# Side-chain swaps in a minibinder against a DUF1018 protein

The target is a DUF1018 domain-containing protein from Epsilonproteobacteria.

Target sequence: MKKNNQALDKYSILIKQILALYYSGCYINNKELQKLAKNIGIETDLTDRETMFKKILTVAIKEQKEVKFFKEISKLLKQRFDEYAKLANDYPNSNQIIKEWMHKLKSTDLLIKQRVAQSLKGRYE

Starting binder sequence: NEELDNEEPTEANSDLAPQQTVNLAKKIKATEKAAGKLSKKDMRSRLLKARRMLLKLKKYLSKDWKEWIDYLIEAIKEIIKKHQ

Folding the sequences together gives this model.
């Protein structure tokens, strides 16, 4: 018998990586998670980020919206990457710190795109 | 995210501290770019408010963020000195 936690297991590494971006300057707080969910038609209560993320993704999987959800996250990461590129130019004395944050954003976004592509292949079959 | 720009740093909202720091860094640079359009008094007021907020944010942040705040405070000092 499949449970919602088993459906989440294939995304567990990605979830951890997205939520860990806090230390890389792309903090996705609970209000931003609520907005991302609302943009794909999912209502949620404000709780801790990890609980919210898992609840949102559970509903998104059931409604076949998880690709939409990860695309909304990818848009936010791209936005942050562009903002940090500008900050690195504006603050050359601290650009090494910012460039490390940008690297983590890009690697996370690549993982999202990889998982989205895998999910789309599975759905059409 | 206007609400994040104006929130006083507290323990209760400390999860916002990284984003607030980035937003203040943007405000510092925007103030510098507006130097020809702002009075020196207005410019100084905005920069010193940003410095106060950054110092409060340091209390809730990890070492890498504190180091970046030190760079931002030095940037504020240089902007004020340049436009005095």
């Amino acid at each position: 018998m499949k449970k919602n936690n088993q459906a989440l297991d294939k995304y567990s590494i990605l979830i951890k990586q997205i939520l860990a971006l806090y230390y890389s300057g792309c903090y996705i707080n609970n209000k931003e998670l609520q907005k991302l969910a609302k943009n794909i038609g999912i209502e949620t209560d404000l709780t801790d980020r990890e609980t919210m993320f898992k609840k949102i993704l559970t509903v998104a999987i059931k409604e076949q919206k998880e690709v939409k959800f990860f695309k909304e996250i990818s848009k936010l990461l791209k936005q942050r990457f562009d903002e940090y590129a500008k900050l690195a130019n504006d603050y050359p004395n601290s650009n090494q710190i910012i460039k490390e944050w940008m690297h983590k954003l890009k690697s996370t976004d690549l993982l999202i795109k990889q998982r989205v592509a895998q999910s789309l292949k599975g759905r059409y079959e | 995210n206007e609400e994040l720009d104006n929130e006083e740093p507290t323990e209760a909202n400390s999860d916002l501290a990284p984003q607030q720091t980035v937003n203040l860094a943007k405000k510092i640079k925007a103030t510098e770019k507006a130097a020809g359009k702002l009075s020196k008094k207005d410019m100084r007021s905005r920069l010193l408010k940003a410095r106060r907020m950054l110092l409060k944010l340091k209390k809730y942040l990890s070492k890498d963020w504190k180091e970046w705040i030190d760079y931002l405070i030095e940037a504020i000092k240089e902007i004020i000195k340049k436009h005095q």

All structures and outcomes described here come from computation, not from laboratory measurement.

## E3W, L16H and P18E

The starting design serves as the reference. Its loop residue E3 has no lasting target contact, while in helix 1, L16 rests against target N29 and P18 against target Y22 and Y27. Swapping all three is predicted to weaken binding greatly. No reliable bound structure emerges. Polar replacements may suit the two packing sites poorly, but this candidate cannot separate the swaps.

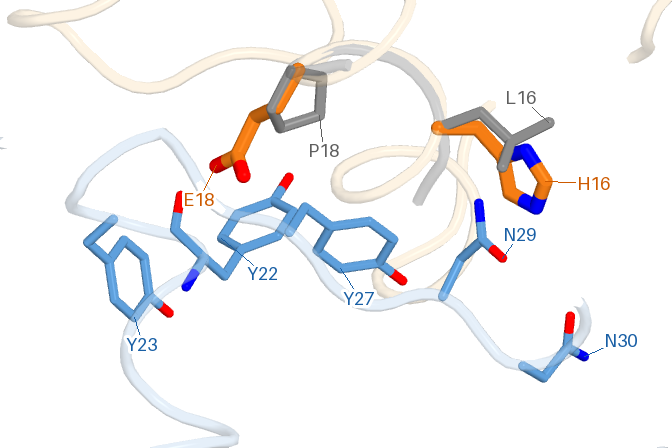
P18E and L16H are overlaid on the reference pose near target Y22, Y27 and N29, with old side chains gray, new ones orange and target residues blue. The close-ups each come from a single predicted structure, whose polar contacts are dashed; the text goes by what most predictions agree on, which may be fewer bonds.

## D15V, K29I and L72S

In binder helix 1, D15 grazes target Y22, and K29 lies against target D90 and hydrogen-bonds to its backbone. L72, in binder helix 3, contacts target Y91. Predicted affinity is far lower after these swaps, and the binder cannot be placed with confidence. Isoleucine's side chain cannot donate a hydrogen bond, and serine offers little nonpolar surface, so either loss could contribute.

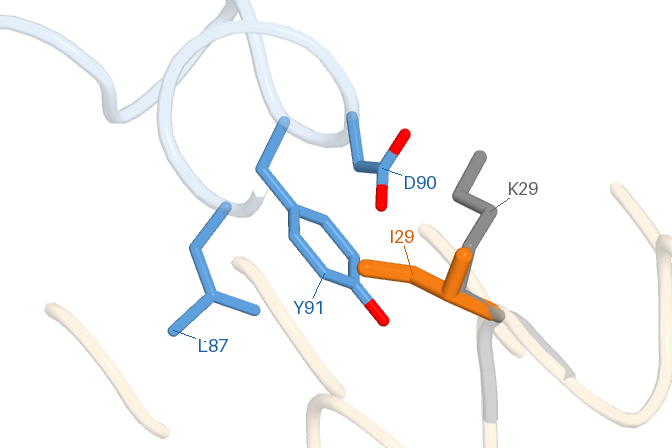
K29I is overlaid on the reference pose beside target L87, D90 and Y91.

## E3Y, P18I and Y71N

This candidate alters the binder's unengaged E3, P18 beside target Y22 and Y27, and Y71, which extends from helix 3 across target N93, S94 and I97. It is inferior by the score. I18 retains only target Y27, and N71 merely brushes its three partners. Reduced packing at either site is a plausible cause.

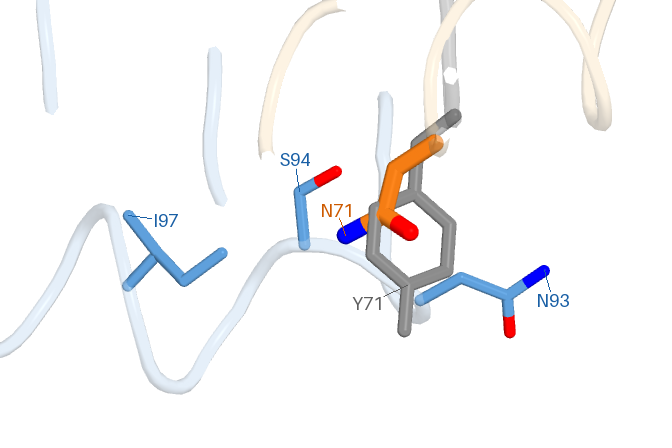
Y71N is shown with target N93, S94 and I97.

## P18E

Here the only swap puts glutamate in place of the binder proline that meets target Y22 and Y27. It is predicted to diminish binding sharply, leaving no dependable pose. In this sequence background, a charged, flexible side chain seems a poor substitute for a compact ring against tyrosines. P18E alone could therefore account for the first candidate's result.

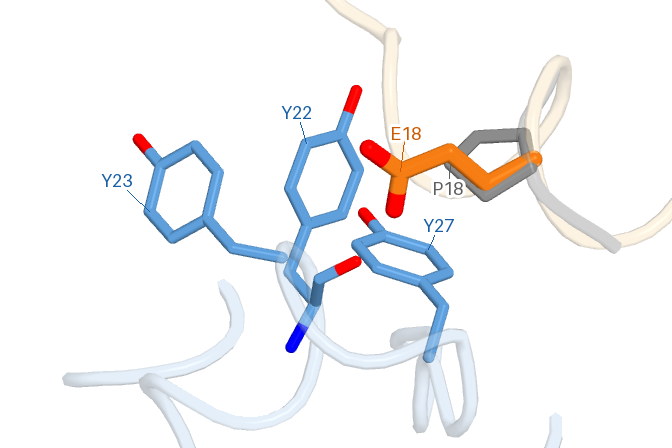
P18E is superimposed on the reference pose near target Y22, Y23 and Y27.

## E67K

Binder E67, in helix 3, leans on target I97, and lysine reverses its charge. The swap is predicted to strengthen binding, and this candidate becomes the reference. K67 keeps the same partner. Elsewhere, binder D15 gains a backbone hydrogen bond to target Y22, and binder V22 reaches target Y27. Lysine's longer hydrocarbon stem may suit isoleucine, although the local contacts do not establish a cause.

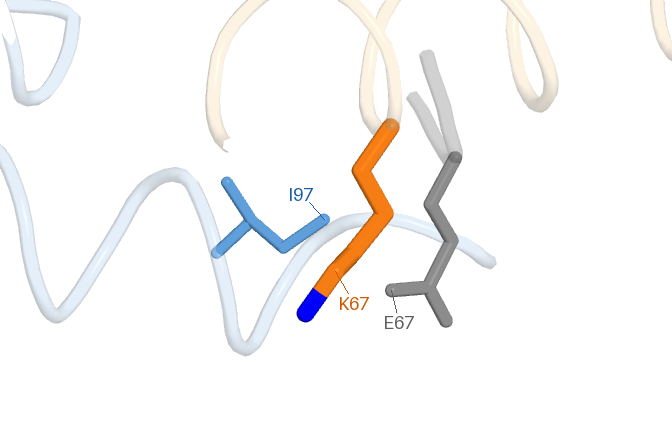
E67K is shown next to target I97.

## D15N, A25M and L72F

Binder D15 now hydrogen-bonds with target Y22 and N30, touches N29 and forms a salt bridge with R49. Binder A25, in helix 1, and L72 both contact target Y91, with A25 adding a backbone hydrogen bond. The three swaps leave predicted affinity much lower. The binder adopts another pose, with N15 skimming target Y91, N93 and S94, M25 against target W101, and F72 against target G25 and W101. Losing the charge or crowding target Y91 may disfavor the earlier arrangement.

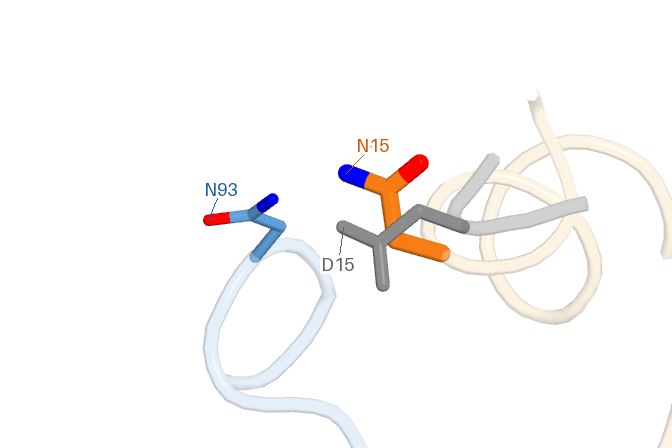
D15N is shown near target N93, with the reference binder overlaid on the candidate's pose.

## K29T

Binder K29 lies along target D90 and Y91 and hydrogen-bonds to the D90 backbone. Threonine here is predicted to weaken binding severely. The complex is too uncertain to interpret, but a short, branched side chain probably cannot reach the backbone as lysine does.

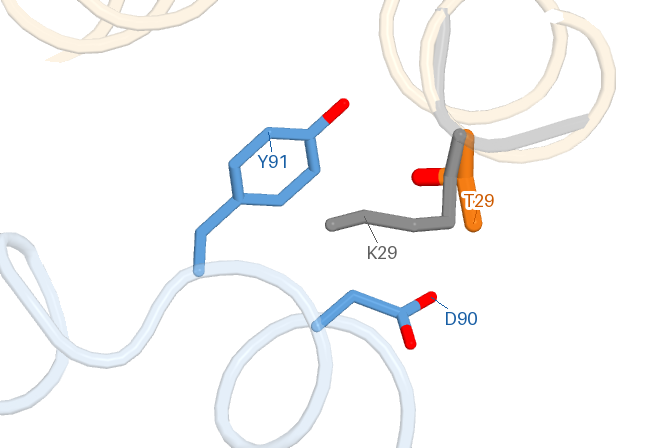
K29T is overlaid on the reference pose beside target D90 and Y91.

## L4D

Aspartate replaces L4, a binder loop residue with no regular partner on the target. Predicted affinity is essentially unchanged, and the swap is not retained. D4 makes glancing contact with target K31, while binder V22 loses target Y27. Any attraction between the opposite charges appears too marginal to help.

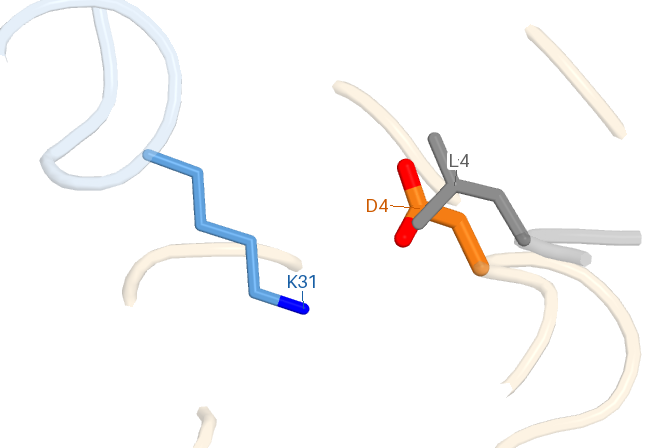
L4D is shown with target K31.

## K29S

Serine offers a small, unbranched replacement for the binder lysine that contacts target D90 and Y91. By the score, this candidate is far inferior, and it has no trustworthy pose. Since serine fares poorly too, threonine's branching is a less likely explanation than the loss of length or positive charge.

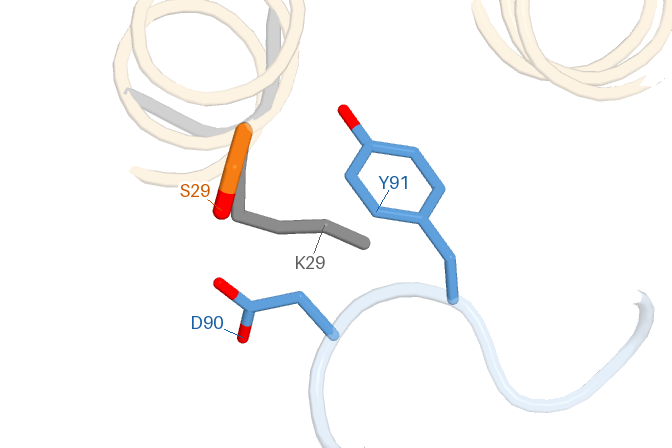
K29S is superimposed on the reference pose with target D90 and Y91.

## K29E

Glutamate preserves more of binder K29's length beside target D90 and Y91, but carries the opposite charge. A large drop in predicted affinity follows. The binder settles differently, with E29 against target Y23. Glutamate cannot donate lysine's hydrogen bond and may be repelled by target D90. Taken together, the swaps here suggest a need for a long, positively charged donor.

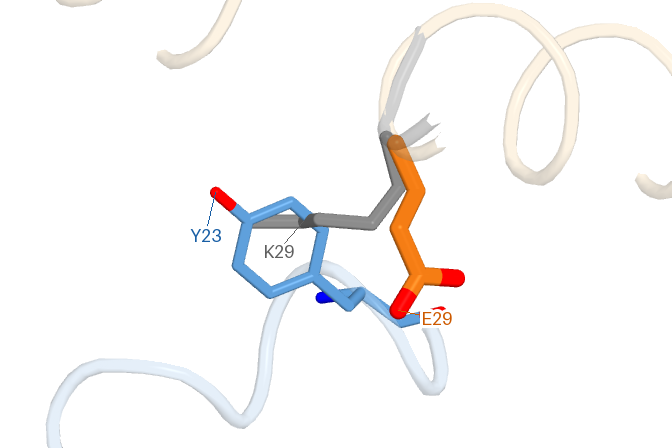
K29E is shown near target Y23, with the reference binder overlaid on the candidate's pose.

## P18E, Q19E and Y71L

In the reference, binder P18 contacts target Y22 and Y27, its helix 1 neighbor Q19 contacts target Y27, and binder Y71 covers target N93, S94 and I97. Together these swaps are predicted to boost binding, and all three join E67K in the new reference.

Both glutamates rest against target Y27, with E18 forming a salt bridge to target R49 and E19 a hydrogen bond to target N29. L71 keeps only target S94. Binder L16 and I28 gain contacts with target N29 and Y91, respectively. Meanwhile, binder S14 and D15 lose their backbone hydrogen bonds to target Y22, and D15 leaves target N29.

The new polar interactions may outweigh these losses, but no single swap can be credited. P18E alone is strongly unfavorable in the starting design, so its effect appears to depend on the accompanying residues, possibly including K67.

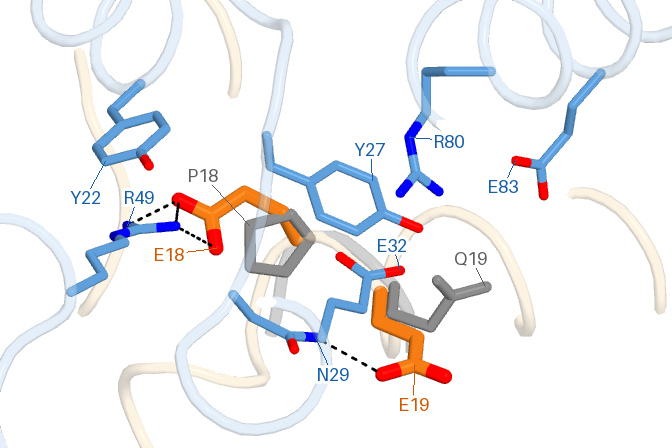
Q19E and P18E are shown among target residues including Y22, Y27, N29 and R49.

## K67R

Arginine preserves the positive charge of binder K67, which sits against target I97. The candidate is about level by the score, so lysine stays. R67 makes the same contact, suggesting that either long, basic side chain serves here.

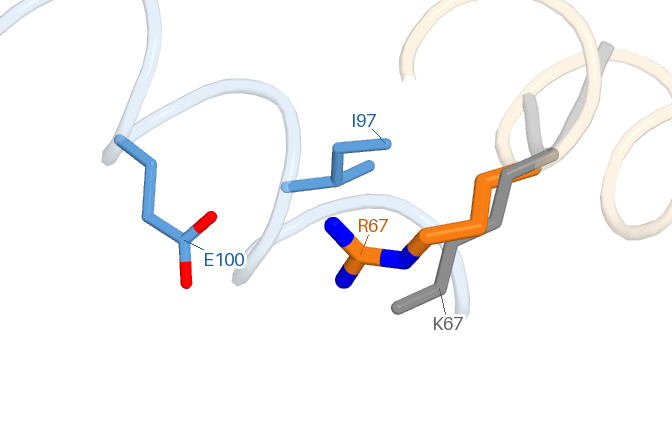
K67R is shown with target I97 and E100.

## E7V

Binder E7 lies in a loop and has no consistent target contact. Swapping it for valine is predicted to leave binding about the same, and the reference is kept. V7 also stays unengaged, which probably explains the indifference, although binder L71 picks up a contact with target N93.

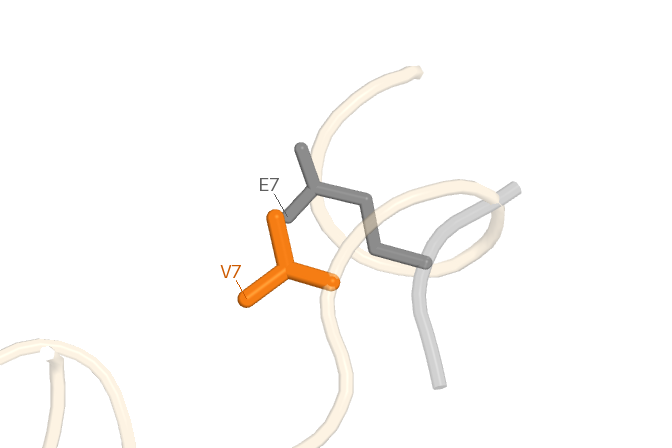
E7V is shown with no target residue close enough to draw.

## E19R

This swap reverses the charge of binder E19, which touches target Y27 and hydrogen-bonds to target N29. Predicted affinity is far lower. In a shifted pose, R19 pairs with target E83 but also approaches the positive charge of target R80. The salt bridge from binder E18 to target R49 disappears, as do the contacts of binder L16 with target N29 and binder W65 with target Y27. The new ion pair apparently cannot repay the repulsion and displacement.

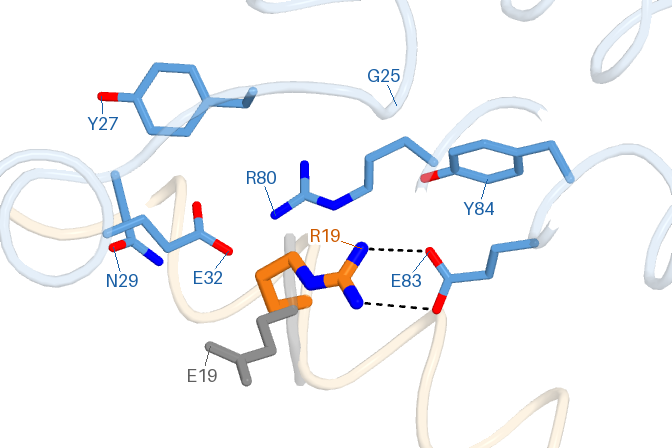
E19R is shown among target residues including Y27, N29, R80 and E83.

## I28V, S62M and W65V

Binder I28, in helix 1, contacts target Y91. The binder's loop residue S62 touches target Y23 and hydrogen-bonds to its backbone, while W65, in binder helix 3, spans target G25, Y27 and W101. The combined swaps are predicted to diminish binding greatly, and no credible pose results. The valines remove nonpolar surface and methionine removes a hydroxyl, but their shares of the loss remain unresolved.

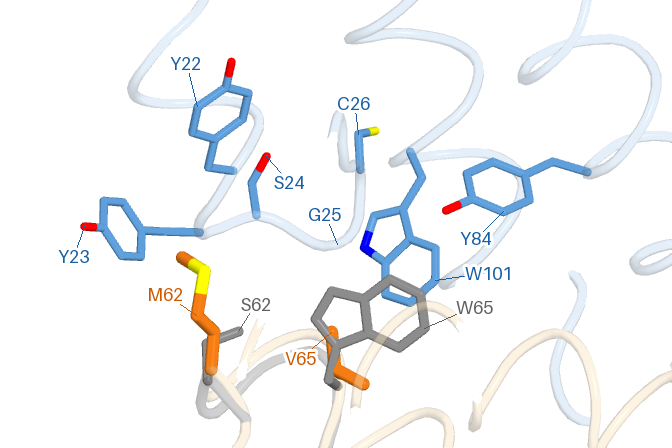
W65V and S62M are overlaid on the reference pose near target residues including Y23, G25 and W101.

## E18P, E19D and W68F

Binder E18 and E19 contact target Y27 and engage target R49 and N29, respectively. W68, in binder helix 3, nestles among target L87, I97, I98 and W101 and hydrogen-bonds to target S94. The candidate carrying these swaps is inferior by the score.

P18 keeps target Y27 but has no salt bridge. D19 retains the hydrogen bond and pairs with target R80, yet lies near negatively charged target E32. F68 preserves most of the packing, without target I97 or the hydrogen bond. Binder V22 and D64 gain target L87 and W101, respectively, while binder I28 loses target Y91. Lost polar bonds and charge repulsion could each contribute.

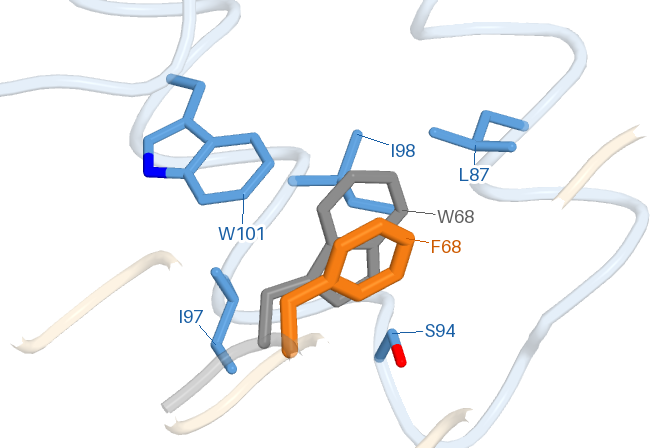
W68F is shown with target L87, S94, I97, I98 and W101.

## The design with P18E, Q19E, E67K and Y71L

The best design carries these four swaps. Its modelled interface is confident, and its predicted affinity is far higher than that of the starting binder.

Final sequence: NEELDNEEPTEANSDLAEEQTVNLAKKIKATEKAAGKLSKKDMRSRLLKARRMLLKLKKYLSKDWKKWIDLLIEAIKEIIKKHQ

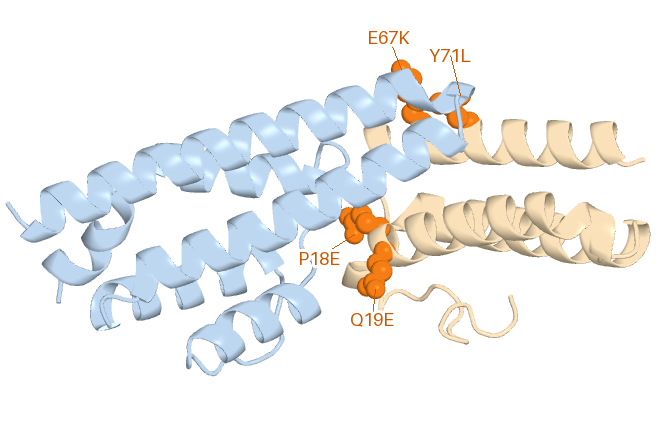
The final complex is shown with the target pale blue, the binder pale orange and side chains that differ from the start as orange spheres.

## What the predictions favor

Along binder helix 1, the predictions favor well-placed charges. The clearest case is lysine at position 29, reaching the backbone of target D90. Acidic residues at binder positions 15 and 18 pair with target R49, though the preference at 18 depends on context. Binder E19 hydrogen-bonds to target N29, and binder K26 pairs with target E83.

Nonpolar side chains carry much of the remaining interface. Binder A25, I28, L72 and A75 surround target Y91, while binder W65 and W68 cover the surface around target W101, and binder S62 supplies a hydroxyl to the backbone of target Y23. These preferences rest on modelled contacts and combined swaps, so they are less certain. At binder position 67, beside target I97, lysine is favored over glutamate, and arginine does about as well.

The predictions argue against short or acidic residues at binder position 29 and arginine at 19. More tentatively, they disfavor shrinking the tryptophans or adding bulk around target Y91. The swaps at binder loop positions 4 and 7 offer no predicted benefit.